The target is a nucleotidyltransferase from Cyanobacteriota. Its binding site is a mostly helical surface, with a patch of hydrophobic side chains bordered by charged and polar ones, and the binder is a nanobody.

Target sequence: MSSRTWKLRVRDILIAIESIRQRTSGLTYEAFSKNETLVDSILYKYVVIGEAARQIPEEIQKLAPDVPWRLMNDIRNVIAHEYFQVRLDIVWQGIHEELPLLVEPLQHLLESEAED

Starting nanobody: QVQLVESGGGSVQAGGSLRLSCAASGSISSIYAMGWFRQAPGKEREGVAALVVSSGSTYYADSVKGRFTVSLDNAKNTVYLQMNSLKPEDTALYYCAALTGFSLSVLLARVYDYWGQGTQVTVSA

Residues are numbered sequentially along each chain, not by an antibody scheme. All structures and effects described here are computational predictions, and none has been checked by experiment.

At the outset, the nanobody's CDR3 lays Phe102 and Leu104 against the hydrophobic patch around target Leu71 and Ile75, while its Arg110 and Asp113 pair with target Glu97 and Arg87. CDR2 sits over target Arg70 and Asp74. Each step mutates the parent, meaning the best design so far.

The first step is S54T+S57V+S103R. In CDR2, Ser54 grazes target Val78 and Ser57 hydrogen-bonds to Arg70 and Asp74; in CDR3, Ser103 hydrogen-bonds to Glu98. The variant is a poorer predicted binder and is dropped. It cannot be placed reliably on the target, so there are no new contacts to read, and the blame cannot be divided among the three mutations.

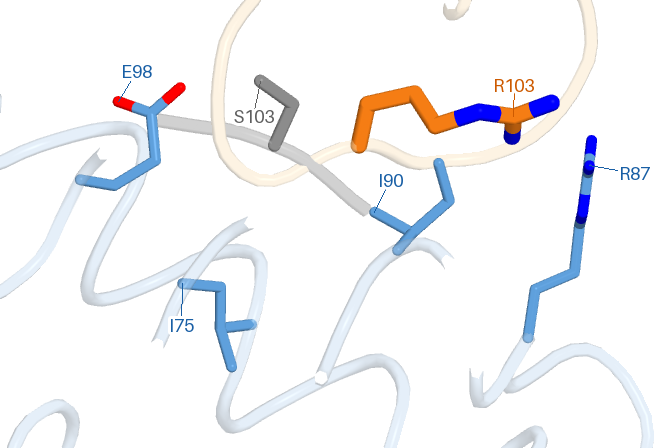
S103R with target Ile75, Arg87, Ile90 and Glu98; in the close-ups the old side chain is gray, the new one orange and the target's residues blue. Throughout, dashed lines are the polar contacts of just the one model drawn; the text counts only contacts that most of the models share.

Next, S103I alone replaces the serine that bonds to target Glu98. This is expected to hurt, and the starting design remains the parent. Again the binding mode is uncertain. Both isoleucine and arginine are much bulkier than serine, so there may be little room at this position.

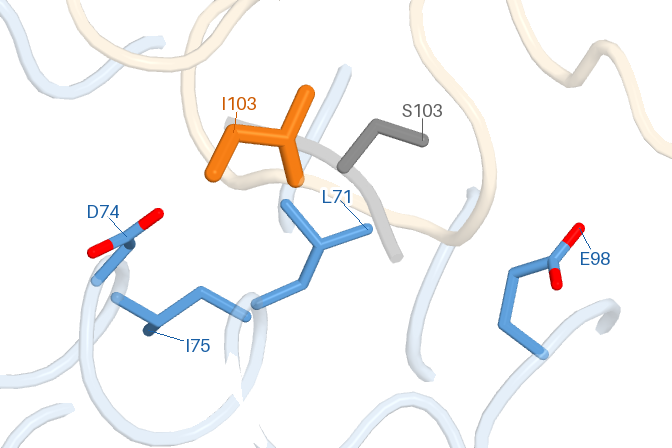
S103I beside target Leu71, Asp74, Ile75 and Glu98.

G101E puts a side chain on a CDR3 glycine that lightly touches target Arg87 and Ile90. Predicted affinity falls, and the mutation is discarded. A glutamate might seem a natural partner for Arg87, but no dependable complex emerges. Perhaps the loop needs glycine's backbone freedom, or passes too close to the target to fit a side chain.

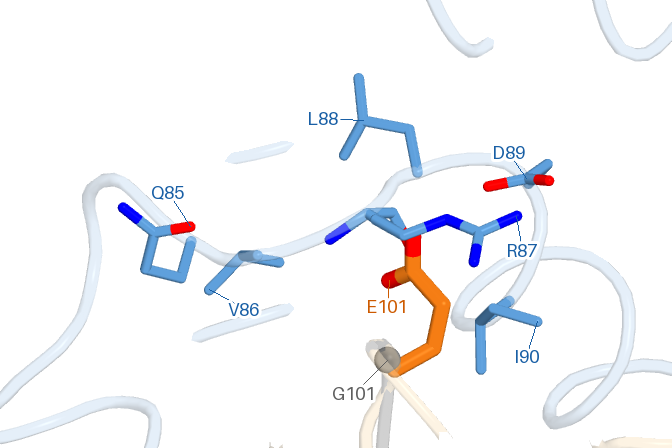
G101E, overlaid on the parent's pose, near target Gln85, Arg87, Asp89 and Ile90.

S29F+S57D+L108K touches all three loops. Ser29 in CDR1 brushes target Glu82 and Gln85, Ser57 has its hydrogen bonds to Arg70 and Asp74, and Leu108 makes no lasting contact. The combination is predicted to improve binding and becomes the parent. The contacts do not explain why: neither Phe29 nor Lys108 engages the target steadily, and Asp57 sits near the like charge of Asp74. No single mutation can take the credit.

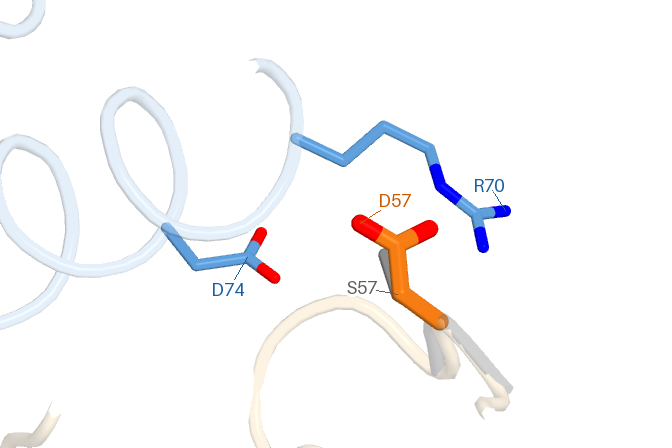
S57D next to target Arg70 and Asp74.

R110N shortens the CDR3 arginine that forms a salt bridge with target Glu97. The result is a poorer predicted binder, so Arg110 stays. Asn110 only skims Gln93 and Glu97. It probably lacks the reach, as well as the charge, to make a useful contact with this acidic edge of the site.

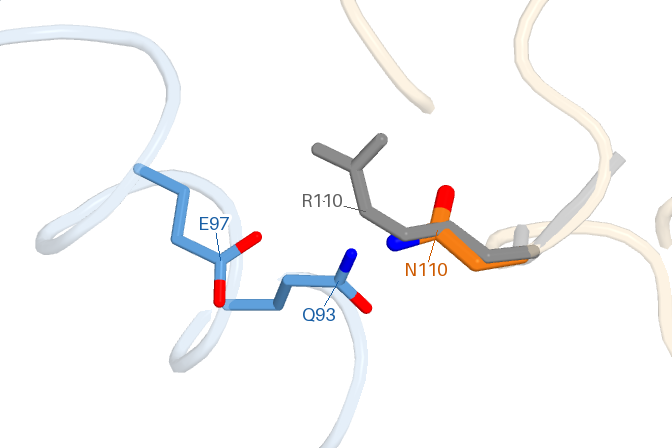
R110N with target Gln93 and Glu97.

In F29S+D57N+V111T, the outgoing Phe29 has no steady partner, Asp57 lies close to target Asp74, and Val111 in CDR3 grazes Ile90 and Gln93. Predicted affinity is essentially unchanged, and the parent is kept. Asn57 rests on Arg70 and hydrogen-bonds to Asp74, Ser29 stays clear of the target, and Thr111 touches as lightly as valine did. Removing the apparent charge conflict brings no net gain, at least in this company.

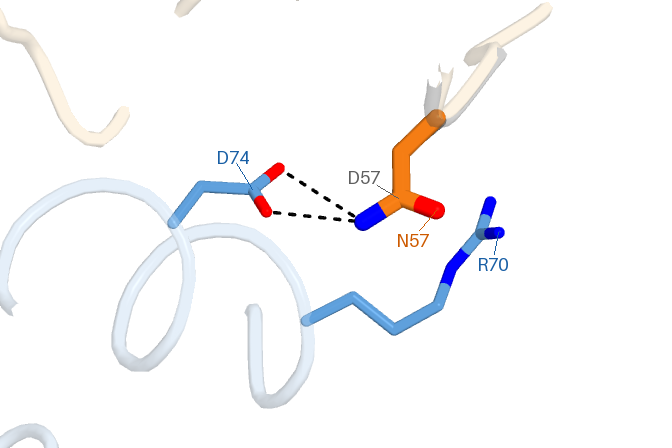
D57N beside target Arg70 and Asp74.

D57K+L104I+R110Y replaces the aspartate near target Asp74, the arginine paired with Glu97, and Leu104, which nestles among Pro68, Leu71, Met72, Ile75 and Glu98. It is predicted to impair binding severely and is rejected. No trustworthy pose remains. Isoleucine branches nearer the backbone and may fit the leucine's pocket badly, but Lys57 could also be repelled by Arg70, and a salt bridge is removed at the same time.

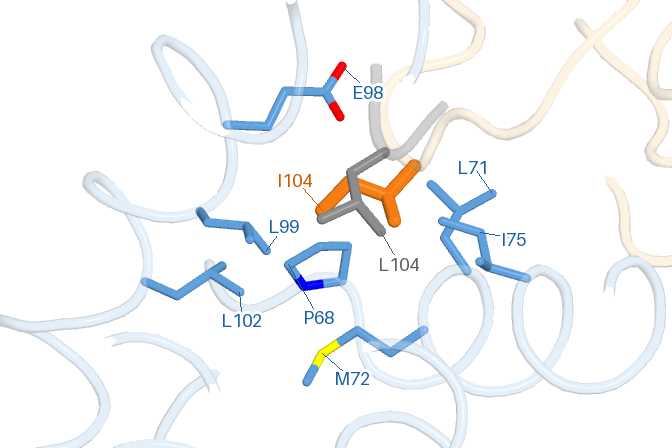
L104I, overlaid on the parent's pose, among target Pro68, Leu71, Met72, Ile75, Glu98 and Leu99.

V111L lengthens the valine that only just reaches target Ile90 and Gln93. Predicted affinity rises, and this variant takes over as the parent. Leu111 packs against Gln93, suggesting that the extra carbon closes a gap. The rest of the interface adjusts too: Asp57 settles against Arg70, Tyr59 hydrogen-bonds to the backbone of target Leu71, and Phe102 reaches Val78. Meanwhile Leu104 loses its packing with Pro68 and Leu71, and Ser103 gives up its bond to Glu98, so that bond appears dispensable.

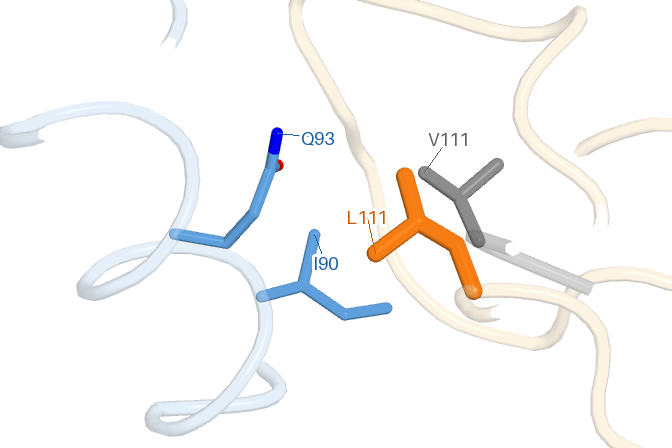
V111L with target Ile90 and Gln93.

L111A then trims the side chain resting on target Gln93 to a methyl group. This is expected to hurt badly, and leucine is retained. The nanobody no longer has a well-defined placement. Alanine presumably cannot span the distance to the target helix, and it may also support the CDR3 loop less well.

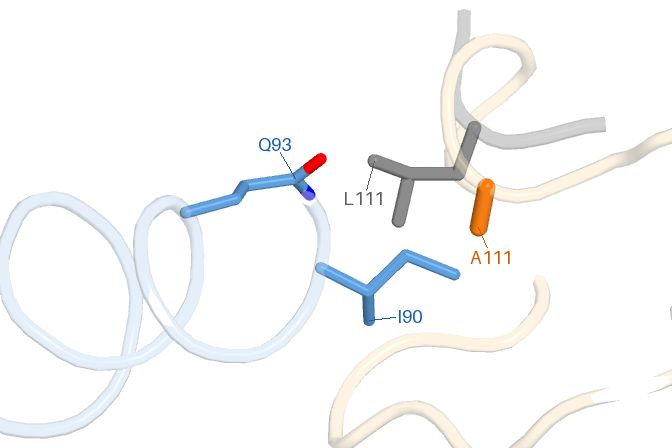
L111A near target Ile90 and Gln93.

S54K returns to the CDR2 serine that brushes target Val78. The mutation is expected to help, and it is carried into a new parent. Lys54 forms a salt bridge with Glu82, a loop residue that its long, charged side chain can reach. Nearby contacts reorganize: the nanobody's Tyr32 leaves Val78 to pack against Leu71 and Gln85 and hydrogen-bond to Asp74, while Val52 and Ser55 let go of Asp74. The gain may come from both the charge pair and this repositioning.

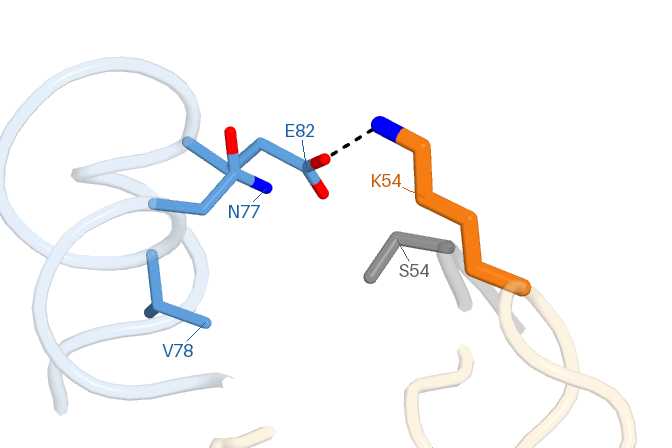
S54K with target Asn77, Val78 and Glu82.

K54Y exchanges the lysine paired with target Glu82 for an aromatic ring. Predicted affinity falls sharply, so Lys54 stays. Tyr54 does find a surface, lying against Asn77, Val78 and Tyr83, but the salt bridge is gone. Tyr32 also slips back to Val78 and onto Phe84, losing Leu71, Asp74 and Gln85. Extra packing at this edge seems a poor trade for the charge pair and the arrangement that accompanies it.

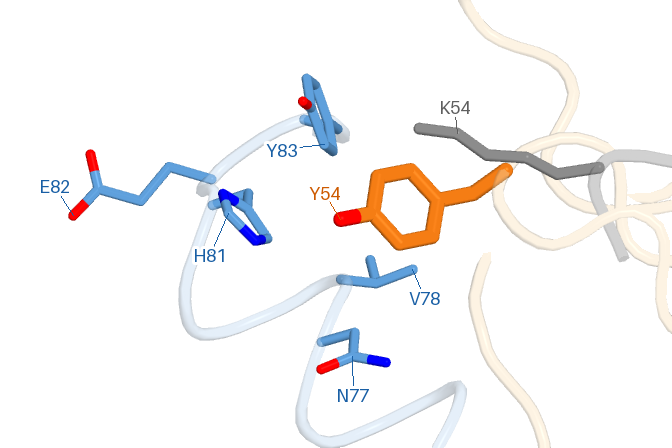
K54Y among target Asn77, Val78, His81, Glu82 and Tyr83.

F29W+R110Y+L111N alters Phe29, which now skims target Phe84 and Gln85, along with Arg110, paired with Glu97, and Leu111, resting on Gln93. The variant is neither a better nor a poorer predicted binder, and the parent stands. Trp29 packs against Phe84, Tyr110 lies on Gln93 and hydrogen-bonds to Glu98, and Asn111 contacts Ile90 and Gln93. Against that, Leu104 loses Leu99, and Lys108 loses the salt bridges to Glu97 and Glu98 that it has acquired in the parent. Gains and losses plausibly cancel.

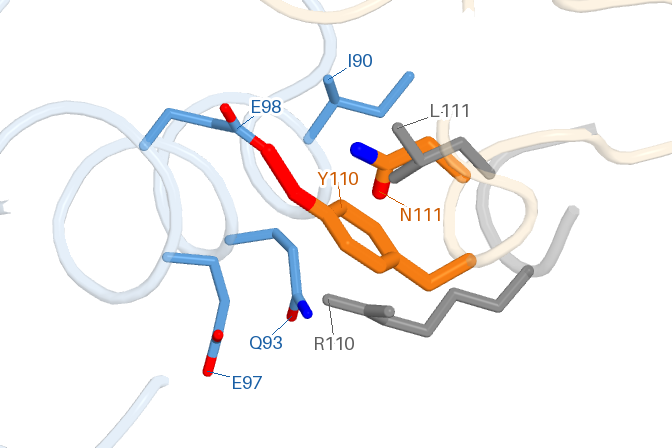
R110Y and L111N with target Ile90, Gln93, Glu97 and Glu98.

Y32T removes the CDR1 ring that packs against target Leu71 and Gln85 and hydrogen-bonds to Asp74. The variant is a much poorer predicted binder and is set aside. Thr32 keeps a hydroxyl but makes no lasting contact. Phe102 suffers as well, losing its packing with Leu71 and Asp74 and its backbone hydrogen bond with Gln85. The tyrosine therefore seems both to contact the target and to brace CDR3.

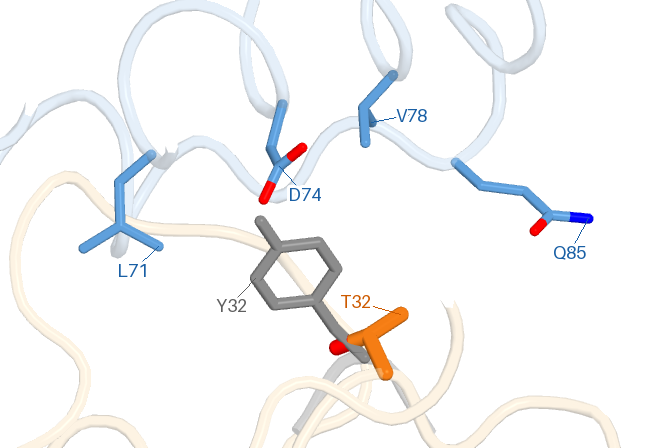
Y32T with target Leu71, Asp74, Val78 and Gln85.

Y59E+T100L+K108Y changes three contacting residues: Tyr59 lies across target Arg70 and Leu71, Thr100 hydrogen-bonds to Arg87, and Lys108 bridges Glu97 and Glu98. Together they are predicted to impair binding greatly, and none is kept. Glu59 touches Leu71 without pairing with Arg70, Leu100 merely brushes Gln85 and Arg87, and Tyr108 packs against Glu98 with no charge to offer. Tyr32 and Phe102 also come away from Leu71. Each mutation gives up an interaction, and their separate costs are unknown.

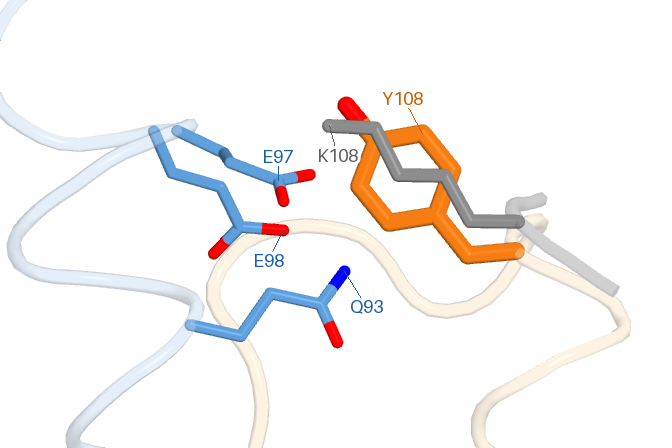
K108Y beside target Gln93, Glu97 and Glu98.

L104A+K108R+L111I stays within CDR3. In the parent, Leu104 sits among target Leu71, Met72, Glu98 and Leu99, Lys108 pairs with the two glutamates, and Leu111 rests on Gln93. Predicted affinity falls steeply, leaving the parent in place. There is no reliable complex to inspect. Emptying the Leu104 pocket is the obvious suspect, but position 111 is sensitive too, and nothing here separates the mutations.

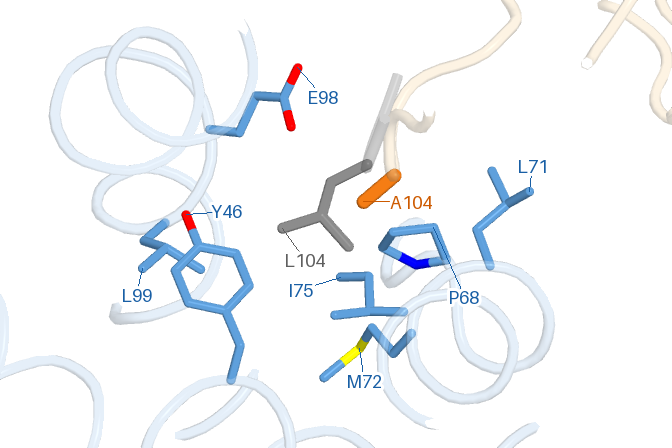
L104A among target Tyr46, Pro68, Leu71, Met72, Ile75, Glu98 and Leu99.

K54R swaps the lysine that pairs with target Glu82 for the other long basic residue. It is expected to make little difference, and lysine is retained. Arg54 keeps the Glu82 salt bridge, adds one to Asp74 and packs against Asn77. Since these additions bring no clear gain, a positive charge within reach of Glu82 is probably what counts.

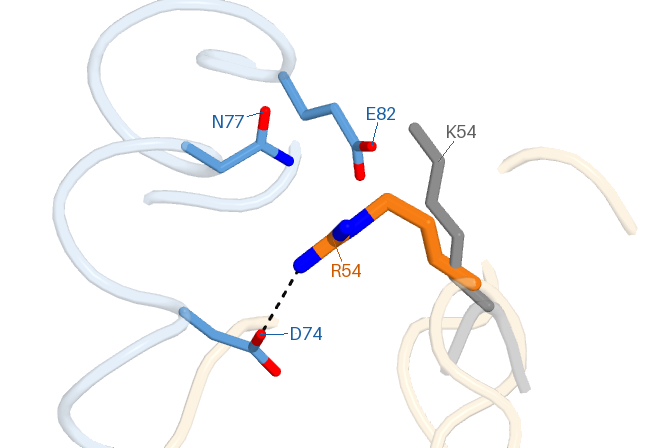
K54R with target Asp74, Asn77 and Glu82.

S30I enlarges a CDR1 serine that lightly touches target Phe84 and Gln85. Predicted affinity holds about level, and the mutation is not adopted. Ile30 grazes the same two residues, apparently too far out on the rim for a hydrophobic side chain to bury much surface.

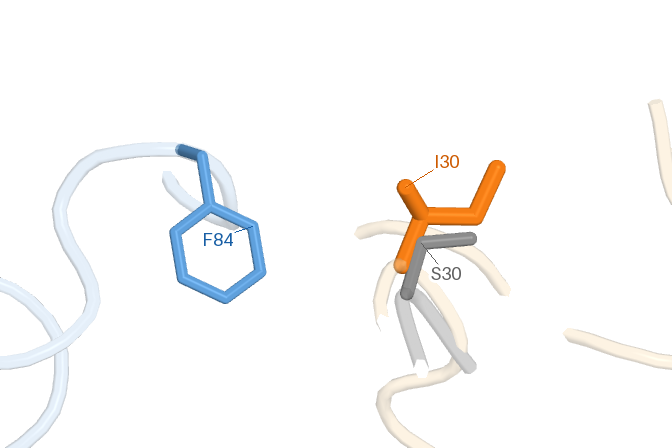
S30I near target Phe84.

The best design overall is the parent established by S54K, which carries S29F+S54K+S57D+L108K+V111L relative to the start. It is a far better predicted binder than the starting nanobody, and its interface is modelled with confidence. In this complex its Asp57 forms a salt bridge with target Arg70.

Final nanobody: QVQLVESGGGSVQAGGSLRLSCAASGSIFSIYAMGWFRQAPGKEREGVAALVVKSGDTYYADSVKGRFTVSLDNAKNTVYLQMNSLKPEDTALYYCAALTGFSLSVLKARLYDYWGQGTQVTVSA

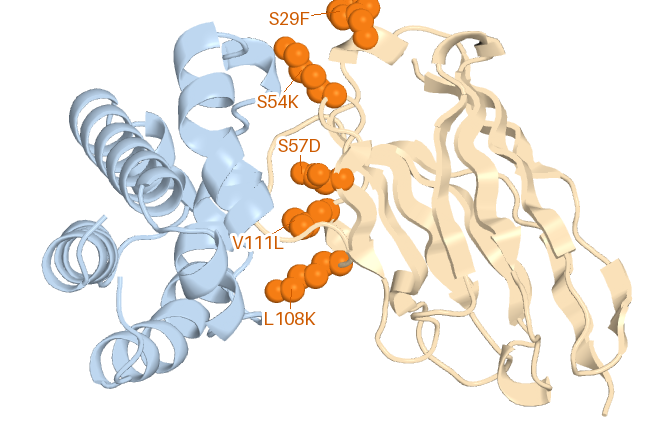
The whole final complex, with the target in pale blue, the nanobody in pale orange and the side chains that differ from the start as orange spheres.

For this target, the predictions favor a hydrophobic center with matched charges around it. The nanobody's Phe102 and Leu104 cover the patch formed by target Leu71, Met72, Ile75, Val78 and Leu99, with Tyr59 and Val106 also leaning on Leu71. Phe102 is never mutated and Leu104 only in combinations, so the case for them rests mainly on their contacts. Single mutations support tyrosine at binder position 32, where it reaches target Leu71, Asp74 and Gln85, and leucine at 111, long enough to pack against Gln93.

At the rim, the predictions favor lysine or arginine at binder position 54, facing target Glu82, and arginine over asparagine at 110, facing Glu97. Lys108 adds positive charge by Glu97 and Glu98, though a combination with Tyr110 and Asn111 does about as well without either residue's salt bridges. The target's arginines are met by the nanobody's Asp57 at Arg70, where asparagine also seems tolerated, and by Thr100 and Asp113 at Arg87.

The changes to avoid are glutamate in place of Gly101, bulk at 103, tyrosine at 54, and cutting back Tyr32 or Leu111. Replacing Leu104 looks risky, while larger side chains at 29 and 30 show no clear predicted benefit of their own.